# Mutating a minibinder against a YbjN domain

The starting design is a 91-residue helical minibinder, modelled against a YbjN domain-containing protein from Chloroflexota.

Target sequence: MGYDGPSGKVEGGEKSHAPAGEASGLQAFAVLGQFLEEDGWFPQRVEDKFAYRTYYHGEHGGMLCYALIRVDWQKFLFYAIAPFNVAEEKRPAVAEYITRANYGLPIGNFEMDYSDGEVRYRCSLDFEGVALTPSLVKNIAYPAVYTMDYYLPGLMKVVFGDHSPLEAIEEVERGVKPPAAEEVEGSRR

Starting binder: MKKSFIEYLLNSTDYREIKFFIESMIDVFEFLINLYEEEGKEDSEKYKEYKEMLEIAEELKKELEENDDVDSESFKYLLDYLGENGIVFED

Backbone model:
């Protein structure tokens, strides 16, 4: 199912503060790179893509991250990837675990690639018509890594231990969902 | 399909990437060791395996910090264990 970009939208007599689509996307990629460098993420440019590979070390484990701009569509996407893949026999239990975790989260969601068991947290932002700012980048990137880190212990208990998904969720949440802006100290490196 | 992340790491010259991976695995093995201890599973084969893997990962981290290099045989042994036990990173 394709996403139709914002081409050709503002013409003829309108006063618009939105940047031109491709120029706005390129400027957003520059903002993204500068933010990651200045905030100490040590980003590595992904060859031939408007994307960076970076790393976050949370309280419960490290995660590989991808931060990318869909220049043509003015979308910013951030992925925090669990440090292991789920064995095939555990994928149904993990699917339940992440479904339970996702319910009620204010921004982003967990996903699992059923073909290889990769689990990731995905946050995204549509910045069509506005400039992507360092604050917007921060407010997408940090909820992704905080939420992955928060649920990581329960995920490991389901994948490697004997916990049911329900047991794992109940232990992790203790009756509350993580706030989107929770400040959990962790290594950014 | 995706390229094997294990193959990618074996050919990496970015010590930051290798160190990050090793530190992540230390965290995973420490968690699993503690989980097995809480569940009274210290006699299990998996517990012994996780303890061995943790020792290997800690030695590799020490080598990186001291020499900016890793023993490739030990690193491959760790990666092979992860692949055999369903712990696989994909691009």
């Amino acid at each position: 199912m394709g996403y139709d970009g914002p081409s050709g939208k503002v013409e003829g007599g309108e006063k618009s503060h939105a940047p031109a689509g491709e120029a706005s996307g390129l400027q957003a990629f520059a903002v993204l790179g500068q933010f990651l460098e200045e905030d100490g993420w040590f980003p590595q440019r992904v060859e031939d893509k408007f994307a960076y590979r970076t790393y976050y070390h949370g309280e419960h484990g490290g995660m590989l991250c991808y931060a990318l701009i869909r220049v043509d569509w003015q979308k910013f996407l951030f992925y925090a990837i669990a440090p292991f893949n789920v064995a095939e026999e555990k994928r149904p239990a993990v699917a339940e675990y992440i479904t339970r975790a996702n319910y009620g989260l204010p921004i982003g969601n967990f996903e699992m690639d059923y073909s290889d068991g990769e689990v990731r947290y995905r946050c995204s932002l549509d910045f069509e018509g506005v400039a992507l700012t360092p604050s917007l980048v921060k407010n997408i990137a940090y909820p992704a890594v905080y939420t992955m880190d928060y649920y990581l212990p329960g995920l490991m208990k389901v994948v490697f231990g004997d916990h049911s998904p329900l047991e794992a969720i109940e232990e992790v949440e203790r009756g509350v969902k993580p706030p989107a802006a929770e400040e959990v100290e962790g290594s950014r490196r | 399909m995706k390229k094997s992340f294990i193959e990618y790491l074996l050919n990496s010259t970015d010590y930051r990437e290798i160190k990050f991976f090793i530190e992540s695995m230390i965290d995973v093995f420490e968690f699993l060791i503690n989980l097995y201890e809480e569940e009274g599973k210290e006699d299990s084969e998996k517990y012994k395996e996780y303890k061995e893997m943790l020792e290997i990962a800690e030695e590799l981290k020490k080598e990186l910090e001291e020499n900016d290099d890793v023993d490739s045989e030990s690193f491959k042994y760790l990666l092979d264990y992860l692949g055999e036990n369903g712990i696989v990173f994909e691009d």

The binder's second helix makes most of the contacts. Its Glu17 and Phe20 lie on target strands around Tyr55, while its Val28, Phe31, Leu32 and Leu35 meet the target helix bearing Met156, Lys157 and Phe160. Binder Lys2 forms salt bridges with the target's Asp113, Asp116 and Glu118.

All structures and effects here are computed, by comparing predicted interfaces, and none is measured. Each variant mutates the current lead, the best binder so far, and is judged against it.

## 1. I6M, Y50F and L82I

Q: Binder Ile6 (helix 1), Tyr50 (helix 3) and Leu82 (helix 4) make no lasting target contact. What do I6M, Y50F and L82I do together?

A: The modelled interface improves, and all three are carried forward. The binder repositions, with Ile82 replacing Ile87 against target Phe84 and forming a backbone hydrogen bond with target Asn85. Phe50 grazes target Phe160, while Met6 stays clear. Better hydrophobic packing may explain the gain, but no single mutation can be credited.

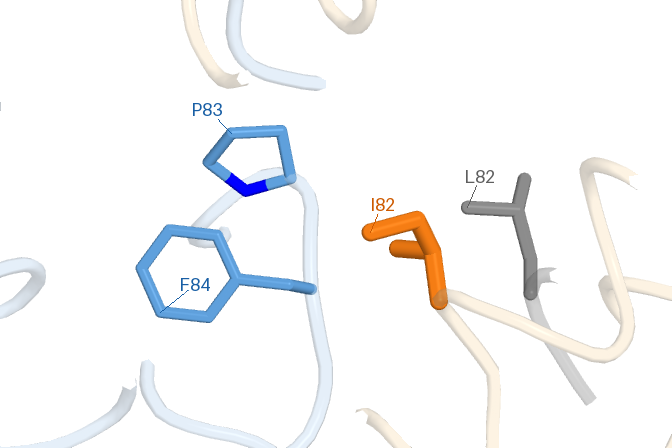
L82I near target Pro83 and Phe84, with the old side chain gray, the new one orange and target residues blue. Dashes in these pictures mark polar contacts in a single prediction; a bond that most other predictions lack is treated as absent in the text.

## 2. G86P

Q: Binder Gly86 sits in a loop, without stable target contacts. How does G86P fare?

A: It is predicted to weaken binding. Pro86 only brushes target Asn85, the binder moves, and Ile82 leaves target Phe84. The loop may need glycine's small size or backbone freedom.

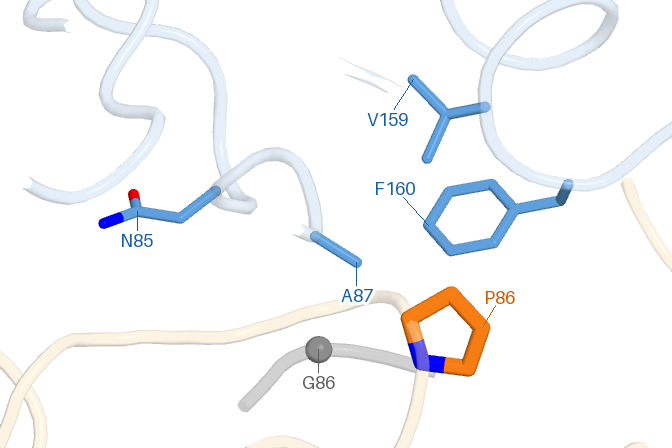
G86P with target Asn85, Ala87, Val159 and Phe160.

## 3. E17L

Q: Glu17 in binder helix 2 pairs with target Arg53 and lies against Tyr55, hydrogen-bonding to it. What follows from E17L?

A: Predicted affinity falls. Leucine can make neither polar interaction and hardly reaches Tyr55, which probably explains the loss. As the binder shifts, Arg16 gains target Phe42, but Tyr8 and Met25 lose target Arg53 and Pro83, respectively.

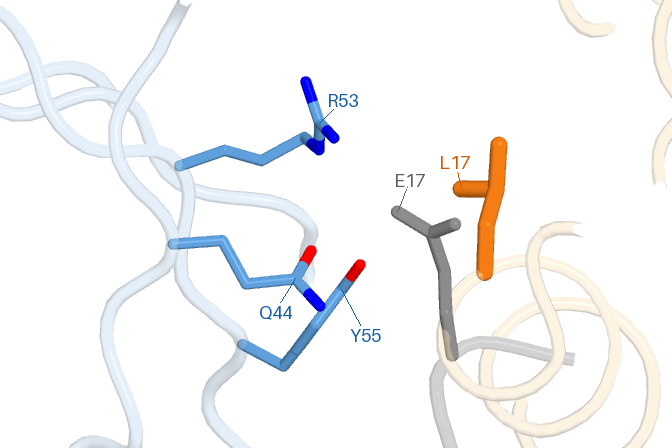
E17L with target Gln44, Arg53 and Tyr55.

## 4. E39K

Q: Glu39 in binder helix 2 hydrogen-bonds to target His163, beside Asp162. What does reversing its charge with E39K do?

A: The result is a predicted loss. Lys39 only skims both residues, and the shifted binder loses Ile82's contact with target Phe84. The hydrogen bond seems worth more than a positive charge near Asp162.

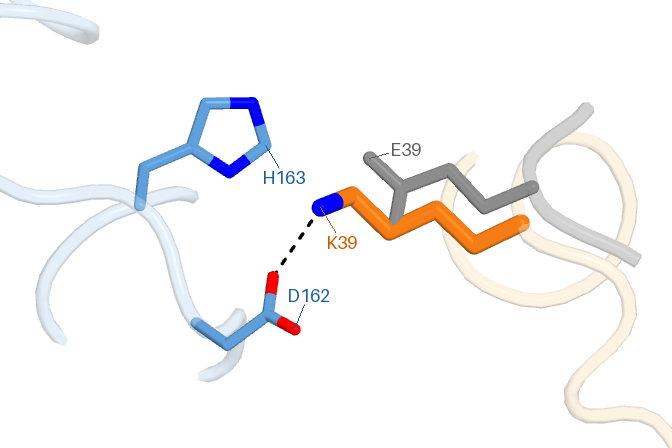
E39K with target Asp162 and His163.

## 5. F5I, L32I and L35I

Q: Binder Phe5, Leu32 and Leu35 rest on target Leu64, Phe160 and Lys157, respectively. What happens with F5I, L32I and L35I?

A: The modelled interface deteriorates. Ile32 and Ile35 keep their partners, and Ile35 adds target Met156, but Ile5 loses contact. The binder moves, separating Tyr36 from target Phe160 and Ile82 from target Phe84. Losing the aromatic ring may contribute, though the mutations cannot be disentangled.

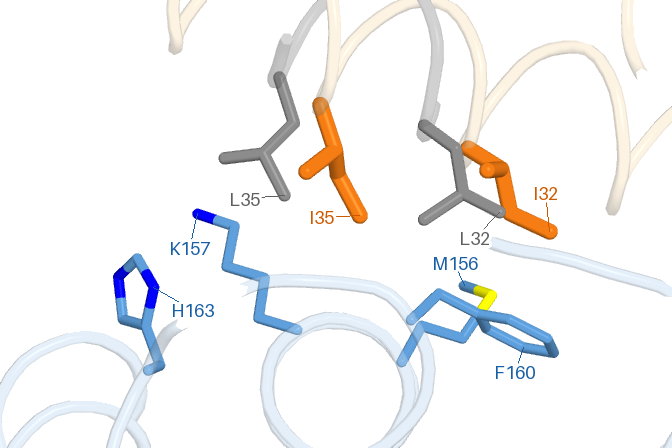
L35I and L32I with target Met156, Lys157, Phe160 and His163.

## 6. F20W, E23R and E39K

Q: Binder Phe20 covers target Tyr55 through His57, Gly62, Met63 and Arg189. Binder Glu23 pairs with that arginine, and Glu39 bonds to target His163. What about F20W, E23R and E39K?

A: Predicted affinity falls sharply. In an altered pose, Trp20 trades His57 and Arg189 for target Leu64, Arg23 lies on His57, and Lys39 pairs with target Asp162. That new salt bridge apparently cannot offset losing Glu23's salt bridge and the hydrogen bonds of binder Glu39 and Tyr36.

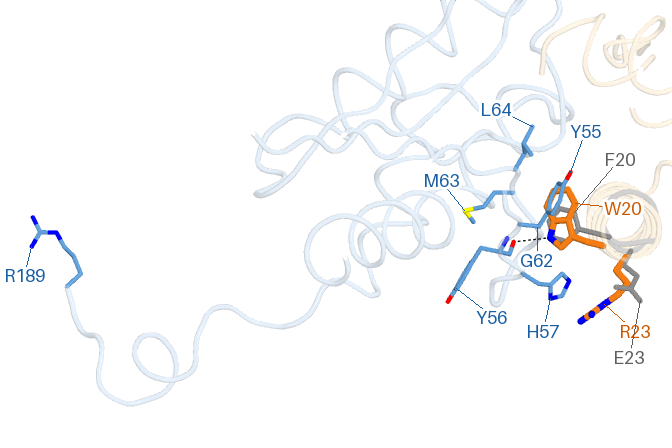
F20W and E23R with target Tyr55, Tyr56, His57, Gly62, Met63, Leu64 and Arg189.

## 7. Y36R

Q: Tyr36 in binder helix 2 hydrogen-bonds to the backbone of target Phe160. How does Y36R compare?

A: Binding is predicted to weaken. Arg36 finds no lasting partner, and the binder shifts. Tyrosine's rigid ring probably places its hydroxyl more precisely than flexible arginine can place its donors.

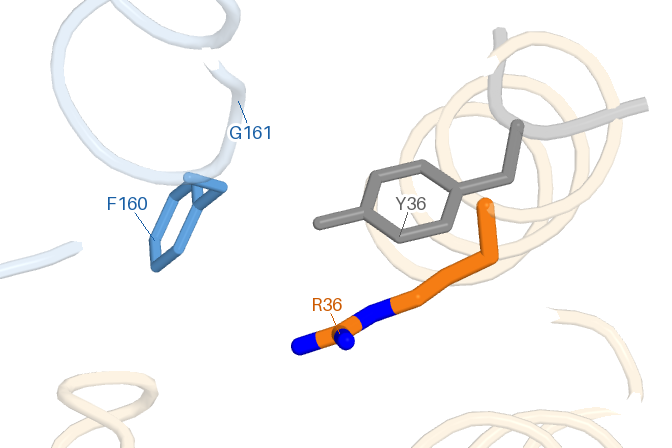
Y36R with target Phe160 and Gly161.

## 8. E17Q, L32E and K41N

Q: Binder Glu17 engages target Arg53 and Tyr55, Leu32 touches target Phe160, and Lys41 pairs with target Asp162. What comes of E17Q, L32E and K41N?

A: The predicted loss is large, and the binder cannot be placed reliably, so its contacts are unknown. Removing charged partners and putting a carboxylate against an aromatic ring could each contribute.

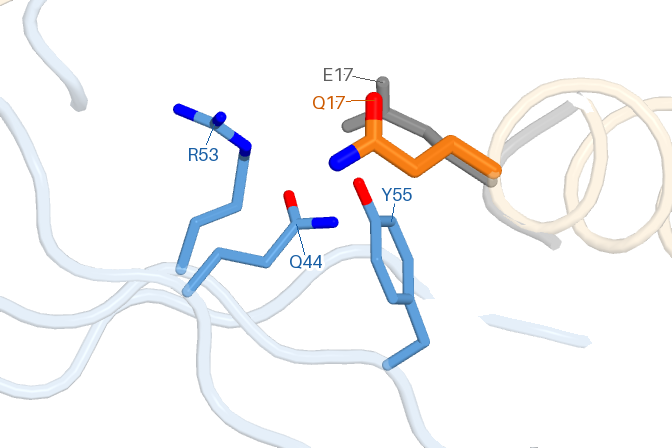
E17Q with target Gln44, Arg53 and Tyr55, the variant overlaid on the earlier design's pose.

## 9. D27S

Q: Asp27 in binder helix 2 hydrogen-bonds to target His57. What is the effect of D27S?

A: It is predicted to strengthen binding and joins the current lead. Ser27 gives up the hydrogen bond and only grazes target His60 and Gly61. The contacts do not explain the gain, though a small, neutral residue may be easier to accommodate beside this loop.

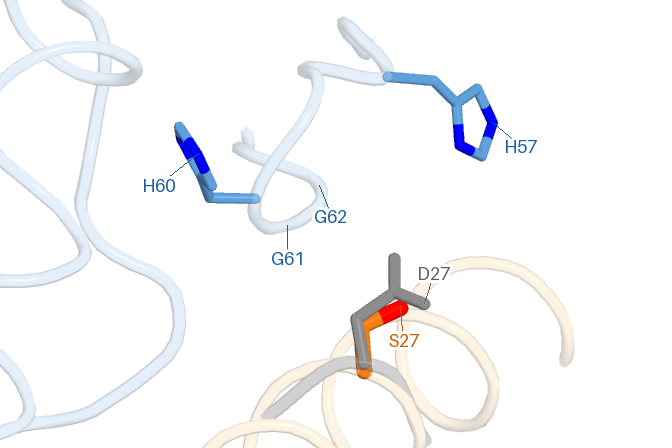
D27S with target His57, His60, Gly61 and Gly62.

## 10. L32V

Q: Leu32 in binder helix 2 leans on target Phe160. What does shortening it with L32V do?

A: Predicted affinity rises, and the mutation is kept. Val32 still touches Phe160, and binder Val28 now reaches it too, although Met25 leaves target Pro83. The smaller hydrophobic side chain may let the helix settle closer to the ring.

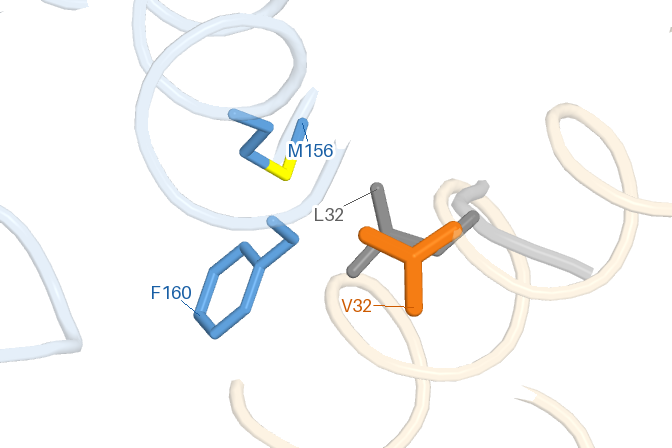
L32V with target Met156 and Phe160.

## 11. D91N

Q: The binder's terminal Asp91 has no regular target partner. Does D91N matter?

A: The modelled interface is essentially unchanged, so the current lead stands. Asn91 is equally unengaged, suggesting this charge matters little.

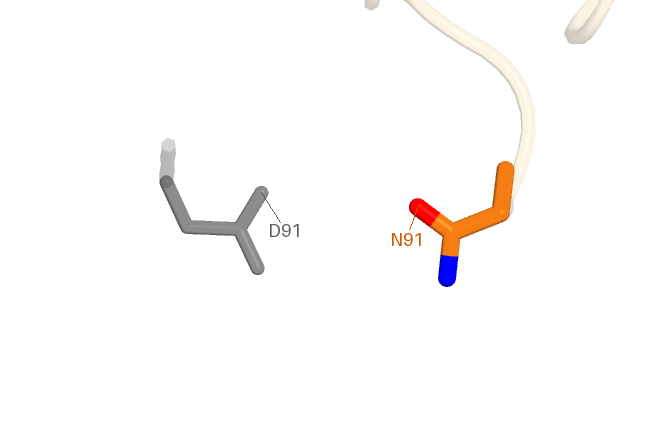
D91N, with the old binder overlaid on the new pose and no target residue near enough to draw.

## 12. K3L

Q: Lys3 in binder helix 1 makes no persistent target contact. How does K3L fare?

A: The modelled interface deteriorates badly. Leu3 also stays clear of the target. Binder Met25 regains target Pro83, but binder Met1 loses its backbone hydrogen bond to target Asn85. The N-terminus may be disturbed, though the contacts hardly explain so large an effect.

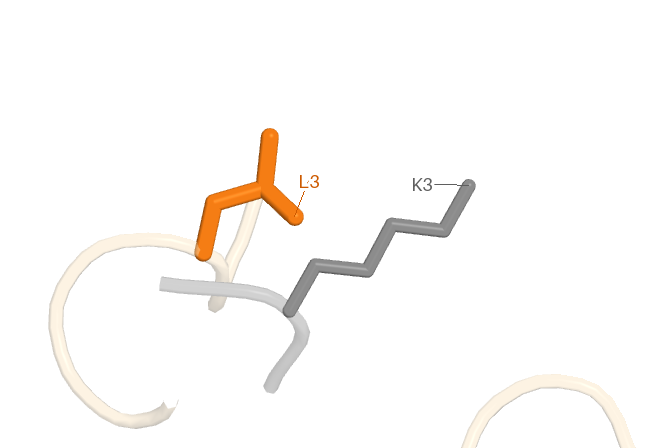
K3L, with no target residue near enough to draw.

## 13. V88G

Q: Val88, in the binder's tail, does not consistently touch the target. What does V88G change?

A: Predicted affinity holds about level, and the mutation is not kept. Gly88 makes no lasting contact either, so this side chain appears dispensable.

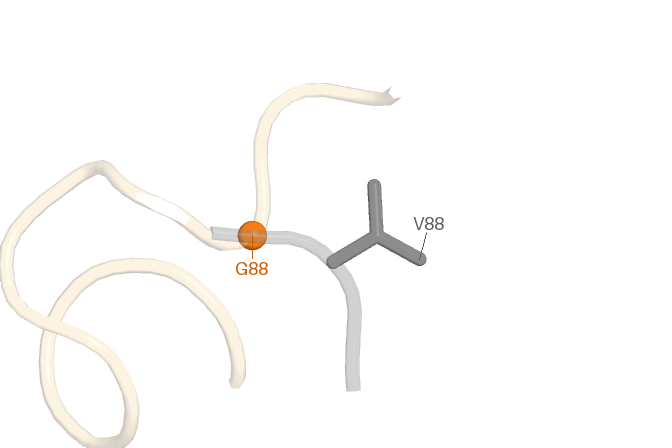
V88G, with no target residue close enough to show.

## 14. M1K, R16N and D91N

Q: Binder Met1 makes a backbone hydrogen bond to target Asn85, Arg16 rests on target Phe42, and Asp91 is free. What do M1K, R16N and D91N bring?

A: They bring a predicted loss. Lys1 detaches, Asn16 meets target Arg189 instead of Phe42, and Asn91 stays free. Binder Met25 regains target Pro83, but Lys2, Phe5 and Phe21 lose packing against target Glu118, Arg53 and Tyr55, respectively. Since D91N alone is neutral, M1K, R16N or both are probably responsible.

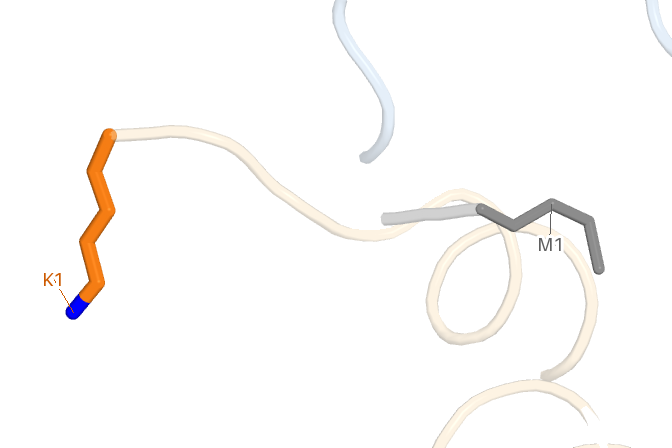
M1K, with the old binder overlaid on the new pose and no target residue close enough to show.

## 15. G86M

Q: Binder Gly86 still has no stable target partner. What happens with G86M?

A: Binding is predicted to weaken greatly. Met86 gains no lasting contact and the binder shifts, costing Met1, Lys2 and Phe5 contacts with target Asn85, Glu118 and Arg53, respectively. As with proline, the loop seems to suffer without glycine.

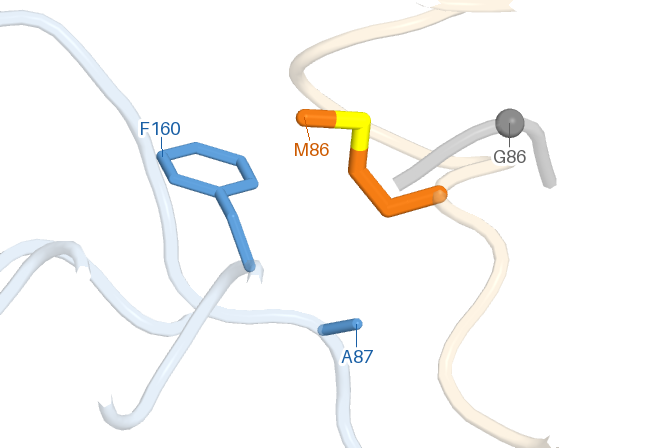
G86M with target Ala87 and Phe160, the old binder overlaid on the new pose.

## 16. L54Y

Q: Leu54 in binder helix 3 lies outside the interface. What does L54Y do?

A: There is no clear predicted gain or loss, and the current lead stays. Tyr54 does not engage the target either, which probably explains the indifference.

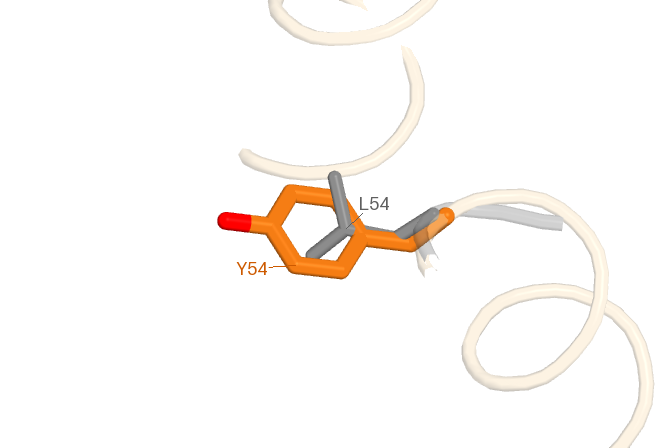
L54Y, with no target residue near enough to draw.

## What this target wants from a binder

The best design is variant 10, carrying I6M, D27S, L32V, Y50F and L82I. Its complex is confidently modelled, with a large predicted gain over the start.

Final binder: MKKSFMEYLLNSTDYREIKFFIESMISVFEFVINLYEEEGKEDSEKYKEFKEMLEIAEELKKELEENDDVDSESFKYLLDYIGENGIVFED

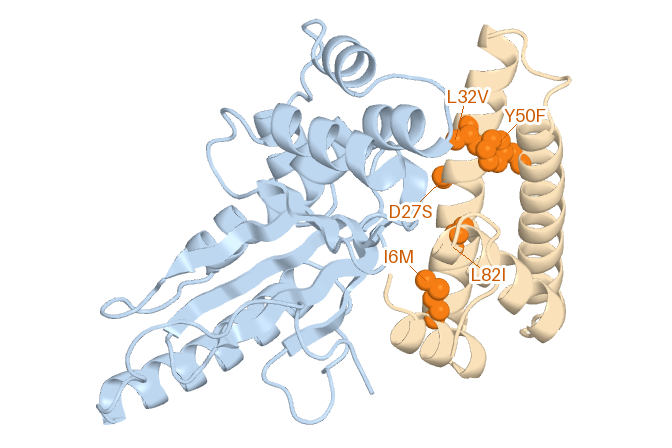
The final complex, with the target pale blue, the binder pale orange and side chains that differ from the start as orange spheres.

The predictions favor hydrophobic coverage of the target's Phe84, Met156 and Phe160, supplied by binder Val28, Phe31, Phe50, Ile82 and a compact Val32. On the target's strands, the best design places aromatic rings at binder positions 5, 8, 20 and 21.

Around that packing, they favor specific polar partners: binder Glu17 for target Tyr55, Tyr36 for the Phe160 backbone, and Glu39 for His163. Binder Lys2 and Lys41 keep their salt bridges to target acids, while position 27 does better with small, neutral serine than with aspartate.

The predictions argue against leucine at binder position 17, arginine at 36 and lysine at 39. They also favor retaining binder Lys3 and Gly86, although neither steadily touches the target. Positions 54, 88 and 91 tolerate the mutations tried, without predicted benefit.